# Exploring a minibinder's interface with TnpV

A methionine near the C-terminus of the target, the TnpV protein, sits against both a helix and a strand of a 73-residue minibinder. All structures and outcomes here come from computational prediction rather than measurement.

Target sequence: MNRYGQMAHDHTRRYRPDSYSQIPDPDAFFAEVGEEIAAEVSRLRDEILGPVRDDETPEEHRLRSYQALATAEELAMADHPLLQPDPSEEAEDWSDDPDLAHHYRDLAEINQAMNTAL

Starting binder: SRARRRLVRRLVRLKRRRLMRFLRAFEKKAGVRLLRLNQHLSPGGSFVIFVVKFRDKKGRIIRKPIFVDLNNQ

Predicted complex (target, then binder):
């Protein structure tokens, strides 16, 4: 599992434990999530970097490439749905809000139903 | 392959329709408003993540992922 997959795995297990328990094969799931993030980082980096410039030395190109990678990582991870904060990531335990707890329970049951045969 | 990708896209469409039926019932039961349902198919086509965005009765905007395995069909 690549670095991005490990981050998404650890984030989900820590901050979304009910959602985490609904994943049938977490290692396979987050390995694929990691490959999805890596592909987006590569695409964004190539878009940001653009073509090699005529007046650019190899070392200037390498620096610009590194900066493009760092920017692409920031953008891809900031936008990824499994790395986004939500109300349950506040310092308080969301189980103390009965309306929110009921919503999450209902959605967890739906998640389970979506993975149950018929 | 192209045939496999077409099959997976059809399966995701069927799963989205089923999920929408559950979410409409949830909307009515809980008195919430469904705002958006985004989907994120895995590169290998073995799962899809549906992100449910809704507004609760208190006006809070909540995003909750629904994880759907596509290999158990």
């Amino acid at each position: 599992m690549n670095r991005y997959g490990q981050m998404a795995h650890d984030h989900t297990r820590r901050y979304r434990p009910d959602s985490y328990s609904q994943i049938p094969d977490p290692d396979a799931f987050f390995a694929e999530v990691g490959e999805e993030i890596a592909a987006e980082v590569s695409r964004l980096r190539d878009e940001i970097l653009g073509p090699v410039r005529d007046d650019e030395t190899p070392e200037e190109h390498r620096l610009r490439s590194y900066q493009a990678l760092a920017t692409a990582e920031e953008l891809a991870m900031a936008d990824h749905p499994l790395l986004q904060p939500d109300p349950s990531e506040e310092a308080e335990d969301w189980s103390d809000d009965p309306d929110l707890a009921h919503h999450y329970r209902d959605l967890a049951e739906i998640n389970q139903a979506m993975n149950t045969a018929l | 392959s192209r045939a496999r990708r077409r099959l997976v896209r059809r399966l995701v469409r069927l799963k989205r329709r089923r999920l929408m039926r559950f979410l409409r019932a949830f909307e009515k039961k809980a008195g919430v408003r469904l705002l958006r349902l985004n989907q994120h198919l895995s590169p290998g086509g073995s799962f899809v993540i549906f992100v449910v965005k809704f507004r609760d009765k208190k006006g809070r905007i909540i995003r909750k992922p629904i994880f759907v395995d596509l290999n158990n069909q």

That methionine is target Met114. Every swap is made in the binder, and each mutant is built from and compared with the incumbent, the best design so far.

Mutant 1. Binder Arg18, in the helix, lies against target Met114 and hydrogen-bonds to the backbone of target Ala113, while Leu41 grazes target Glu36. Do tryptophan in place of Arg18 and tyrosine in place of Leu41 make a better or a worse binder? Result: A worse binder is predicted, and the starting design stays. The mutant has no reliable placement, so crowding by the larger rings is only a guess.

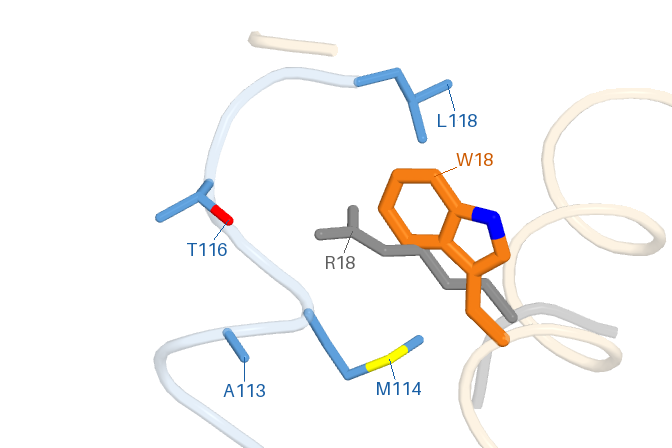
Tryptophan in place of Arg18 near target Ala113 and Met114, with the old side chain gray, the new one orange and target residues blue. The close-ups each come from a single predicted structure, whose polar contacts are dashed; the text goes by what most predictions agree on, which may be fewer bonds.

Mutant 2. In the binder's third strand, Arg60 forms a salt bridge with target Asp97, and Ile66 rests on target Leu107 and Asn111. Does binding get better or worse with threonine in place of Arg60 and tyrosine in place of Ile66? Result: Worse, by prediction, so neither is kept. The new contacts are uncertain, but threonine cannot supply the bridge's positive charge.

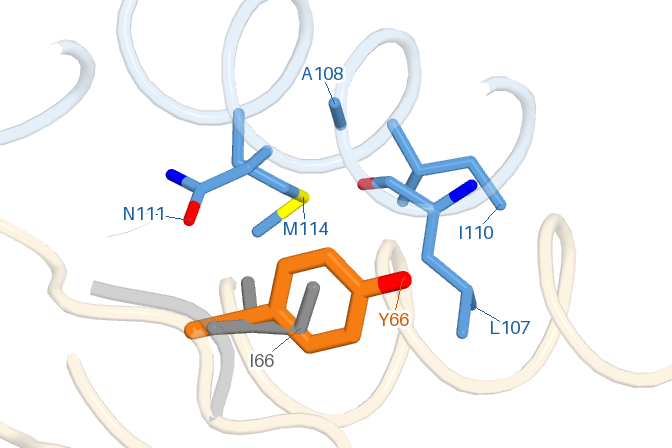
Tyrosine in place of Ile66, overlaid on the incumbent's pose near target Leu107 and Asn111.

Mutant 3. Binder Ile49, in the second strand, meets the hydrophobic target residues Phe29 and Leu82. Is valine in place of Ile49, with glutamate in place of the salt-bridging Arg60, affinity-enhancing, affinity-reducing or neutral? Result: Affinity-reducing, as modelled, and the incumbent stands. No dependable complex emerges. Glutamate may repel target Asp97, and valine may cover the hydrophobic patch less fully.

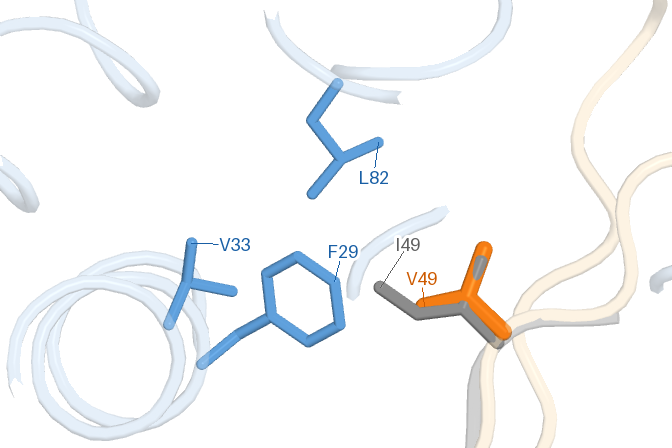
Valine in place of Ile49, with target Phe29, Val33 and Leu82.

Mutant 4. Binder Ala30, in the helix, and Val32, in the following loop, only brush target His103. With serine in place of Ala30 and phenylalanine in place of Val32, is binding predicted to drop? Result: Yes, it is predicted to drop, and both swaps are discarded. The mutant's position is unresolved, and the faint original contacts do not explain the loss.

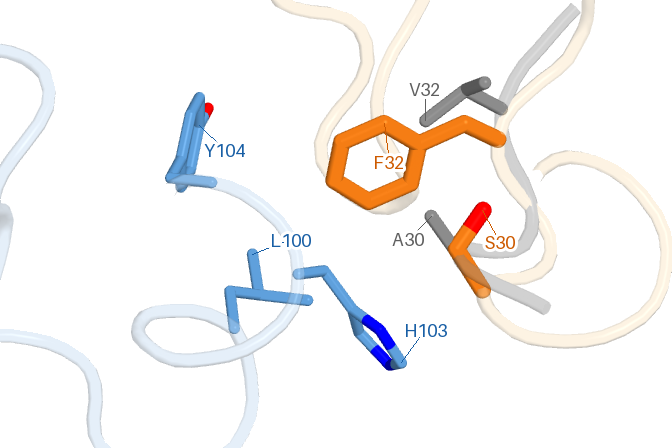
Phenylalanine in place of Val32 and serine in place of Ala30, with target Leu100, His103 and Tyr104.

Mutant 5. In the binder's second strand, Phe47 lies across target Phe29, Glu32 and Val33, while Asp56 hardly reaches target His103. Do proline in place of Phe47 and glutamate in place of Asp56 give a better or a worse binder? Result: A worse binder is expected, so nothing carries forward. The docking is uncertain, but proline removes both an aromatic surface and a backbone NH, which could unsettle the strand.

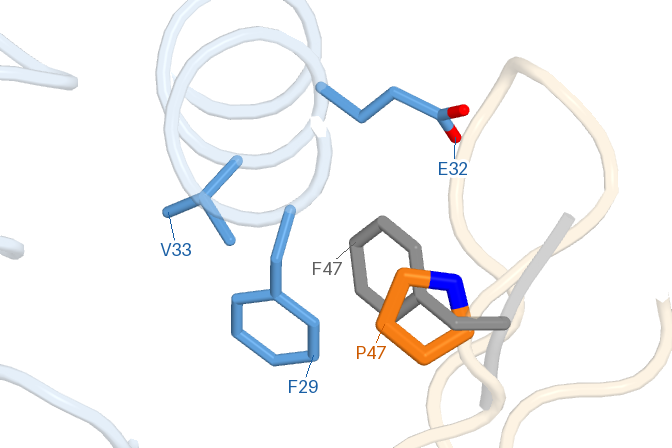
Proline in place of Phe47, overlaid on the incumbent's pose near target Phe29, Glu32 and Val33.

Mutant 6. Binder Phe67, in the third strand, nestles among target Ser19, Ile23, Phe29 and Leu82, its backbone hydrogen-bonding to target Asn111 and Asn115. Loop residue Gly44 skims target Glu32. Is binding better or worse with arginine in place of Gly44 and threonine in place of Phe67? Result: Predicted binding is worse, and the incumbent remains. Without a trustworthy structure, one can only suspect that small, polar threonine leaves the ring's space unfilled.

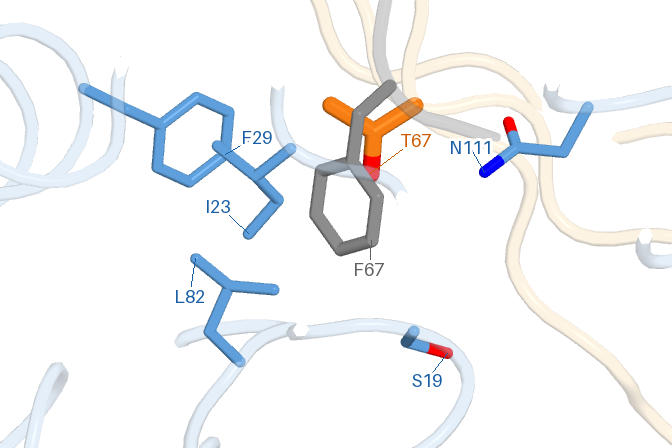
Threonine in place of Phe67, with target Ser19, Ile23, Phe29 and Leu82.

Mutant 7. Binder Arg60 pairs with target Asp97, and Ile66 contacts target Leu107 and Asn111. How would you classify glutamate in place of Arg60 with asparagine in place of Ile66: enhancing, reducing or neutral? Result: Strongly affinity-reducing in the prediction, and not adopted. Although no pose is convincing, charge repulsion plus a polar amide beside the target's leucine could account for the large loss.

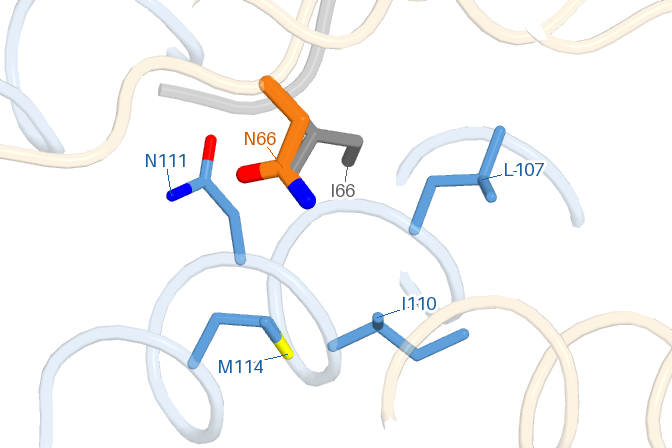
Asparagine in place of Ile66, overlaid on the incumbent's pose near target Leu107 and Asn111.

Mutant 8. Binder Arg18 touches target Ala113 and Met114, while Phe47 covers the patch around target Phe29. Given glycine in place of Arg18 and threonine in place of Phe47, is binding predicted to drop? Result: Yes, a drop is predicted, and the starting design holds. New contacts cannot be assigned, but glycine may loosen the helix, and threonine offers much less packing surface than phenylalanine.

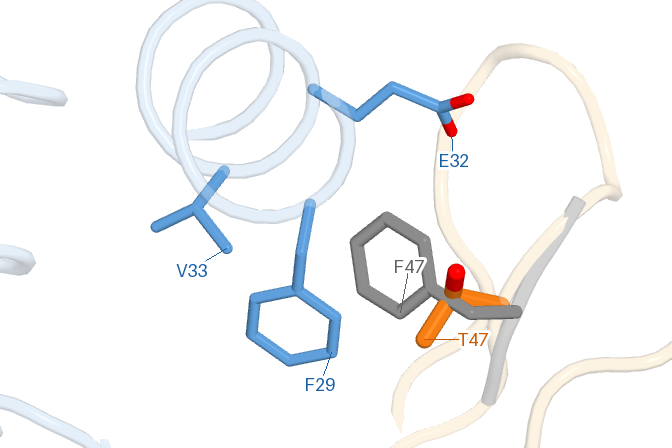
Threonine in place of Phe47, overlaid on the incumbent's pose near target Phe29, Glu32 and Val33.

Mutant 9. Binder Ser42, in a loop, touches and hydrogen-bonds to target Glu32, while Arg18 engages target Ala113 and Met114. Do glutamine in place of Arg18 and threonine in place of Ser42 make a better or a worse binder? Result: A far better binder is predicted, and it becomes the incumbent. Gln18 stays against target Met114 without the bond to Ala113, and Thr42 keeps serine's contacts. Binder Lys15 gains a hydrogen bond to the target's Met114 backbone, and binder His40 gains one to target Glu36. Threonine's extra methyl may steady the loop, though neither swap can be credited alone.

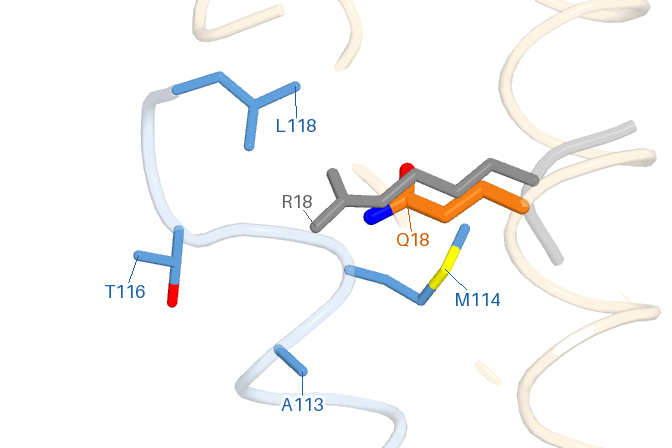
Glutamine in place of Arg18, with target Ala113 and Met114.

Mutant 10. Binder Ser46, in the same loop, hydrogen-bonds to target Glu32. Third-strand Arg63 forms a salt bridge with target Asp86 and bonds to the backbone of target Pro81. Does binding improve or worsen with glycine in place of Ser46 and isoleucine in place of Arg63? Result: It is computed to worsen, so both are dropped. Gly46 bonds to target Glu32 through its backbone, but Ile63 makes only glancing contacts. Losing the salt bridge and the serine hydroxyl may both matter.

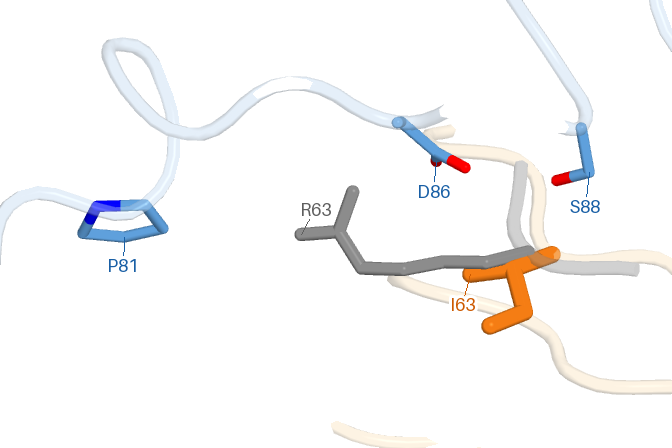
Isoleucine in place of Arg63, with target Pro81, Asp86 and Ser88.

Mutant 11. Binder loop residue Pro43 leans on target Glu36, and Phe67 sits among target Ser19, Gln22, Ile23, Phe29 and Leu82. Is alanine in place of Pro43, with tyrosine in place of Phe67, affinity-enhancing, affinity-reducing or neutral? Result: Neutral, as modelled, leaving the incumbent in place. Ala43 adds a backbone hydrogen bond to target Glu36, while Tyr67 keeps its backbone bonds but loses touch with target Ser19 and Leu82. A gain and a loss may cancel.

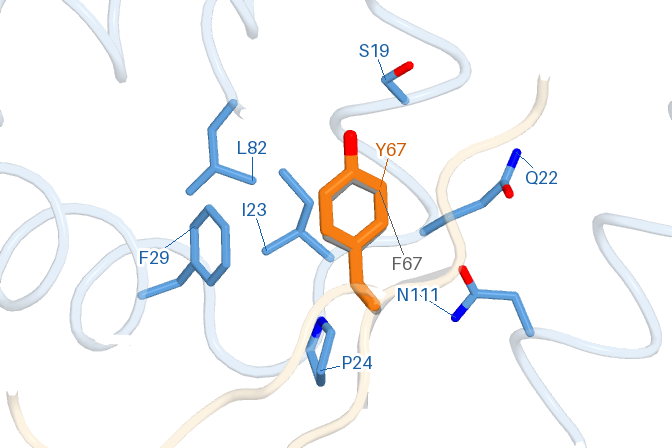
Tyrosine in place of Phe67, with target Ser19, Gln22, Ile23, Phe29 and Leu82.

Mutant 12. Binder Phe22, in the helix, presses against target Ile110, Ala113 and Met114, and Thr42 bonds to target Glu32. With arginine in place of Phe22 and serine in place of Thr42, is binding predicted to drop? Result: Yes, it is predicted to drop sharply, and the mutant is set aside. Ser42 still bonds to target Glu32, but Arg22 loses target Met114 and brings a charge to a hydrophobic surface. That mismatch probably hurts, and giving up threonine may too.

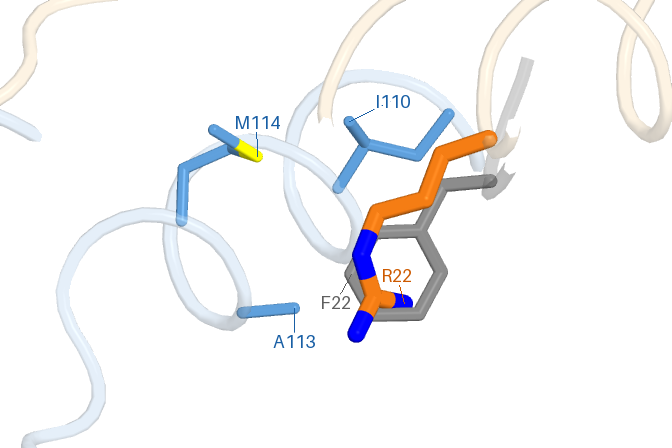
Arginine in place of Phe22, with target Ile110, Ala113 and Met114.

Mutant 13. Binder helix residues Lys15 and Gln18 both touch target Met114, with the lysine also bonding to its backbone. Do glycine in place of Lys15 and arginine in place of Gln18 make a better or a worse binder? Result: Neither; predicted binding stays comparable, and the incumbent is retained. Gly15 scarcely reaches the methionine, but Arg18 bonds to the backbones of target Ala113 and Met114, perhaps compensating. Glutamine therefore seems dispensable, which hints, without proof, that Thr42 matters in mutant 9.

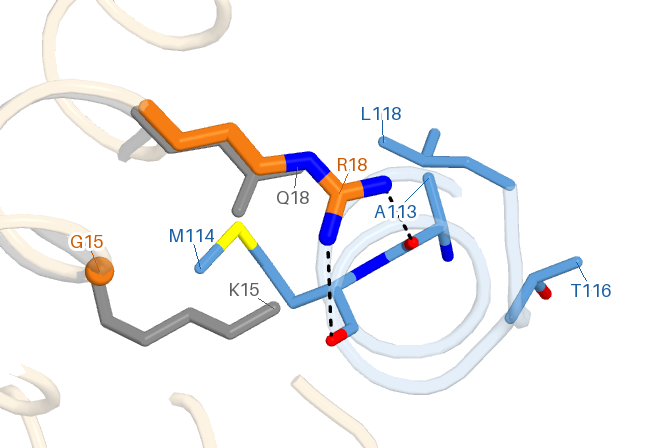
Arginine in place of Gln18 and glycine in place of Lys15, with target Ala113 and Met114.

Mutant 14. Binder Phe47 now contacts target Asp25, Ala28, Phe29 and Glu32, and Phe67 also meets target Phe29. Is binding better or worse with leucine in place of Phe47 and tyrosine in place of Phe67? Result: Far worse, by prediction, and neither is kept. The complex is too uncertain to read. Because Tyr67 is tolerated in mutant 11, suspicion falls on losing the Phe47 ring, although Ala43 may mask a cost of tyrosine there.

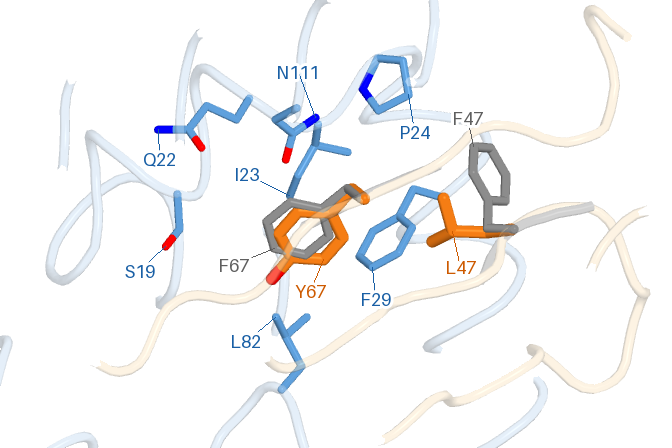
Tyrosine in place of Phe67 and leucine in place of Phe47, overlaid on the incumbent's pose with target Ile23, Phe29 and Leu82.

Mutant 15. Third-strand Lys64 of the binder bonds to target Gln22 and lies along target Tyr104 and Leu107, while Phe67 fills the space by target Ile23, Phe29 and Leu82. Would you class histidine in place of Lys64, with threonine in place of Phe67, as enhancing, reducing or neutral? Result: Affinity-reducing, as computed, so the incumbent stays. His64 keeps lysine's packing and bonds to target Ser19 instead. Thr67 preserves the backbone bonds, but its side chain reaches only target Phe29, suggesting that those bonds cannot substitute for the ring.

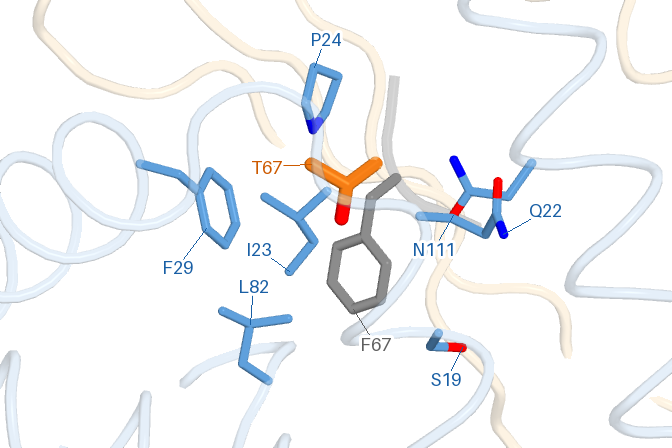
Threonine in place of Phe67, with target Ser19, Gln22, Ile23, Phe29 and Leu82.

Mutant 16. Binder Pro43 rests on target Glu36, while the binder's C-terminal Gln73 has no lasting target contact. With alanine in place of Pro43 and asparagine in place of Gln73, is binding predicted to drop? Result: No, it is predicted to rise, and both swaps are kept. Ala43 again makes a backbone hydrogen bond to target Glu36, and the backbone of binder Ser46 gains one to target Glu32. Asn73 remains unengaged, so the backbone NH that proline lacks is the likelier cause, though alanine is never tested alone.

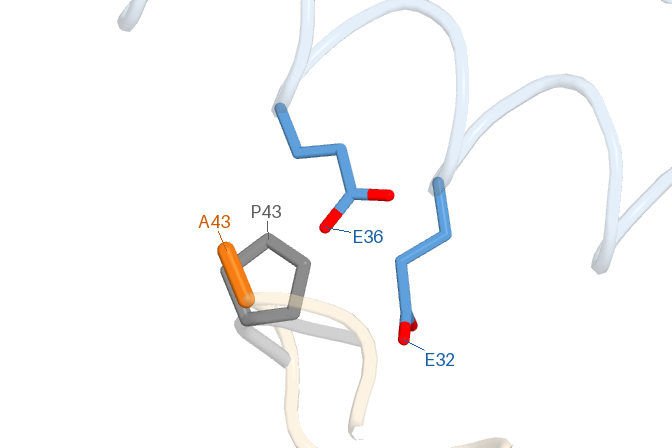
Alanine in place of Pro43, with target Glu32 and Glu36.

Mutant 16 is the best design overall. It carries Gln18, Thr42, Ala43 and Asn73, has a confidently modelled interface, and is predicted to bind far better than the start.

Final binder: SRARRRLVRRLVRLKRRQLMRFLRAFEKKAGVRLLRLNQHLTAGGSFVIFVVKFRDKKGRIIRKPIFVDLNNN

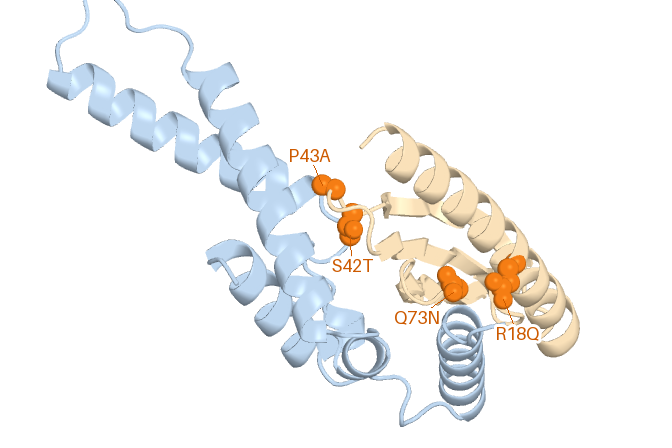
The whole final complex, with the target pale blue, the binder pale orange and side chains that differ from the start as orange spheres.

The predictions favor a binder that covers the target's hydrophobic patches: Phe47, Ile49 and Phe67 around target Phe29, and Phe22 against target Ile110 and Met114. At binder position 18, either glutamine or arginine can serve. Facing target Glu32 and Glu36, they favor a loop of small hydrogen-bond donors, with hydroxyls on Thr42 and Ser46 and a free backbone NH at Ala43. Binder Arg60 and Arg63 supply positive charge for target Asp97 and Asp86.

Since the swaps come in pairs, advice about any single position is an inference. With that caution, the predictions argue against removing the rings at binder positions 47 and 67, putting a charge at 22, trading Ile66 for a polar or bulkier residue, and giving up the arginines that face the target's aspartates.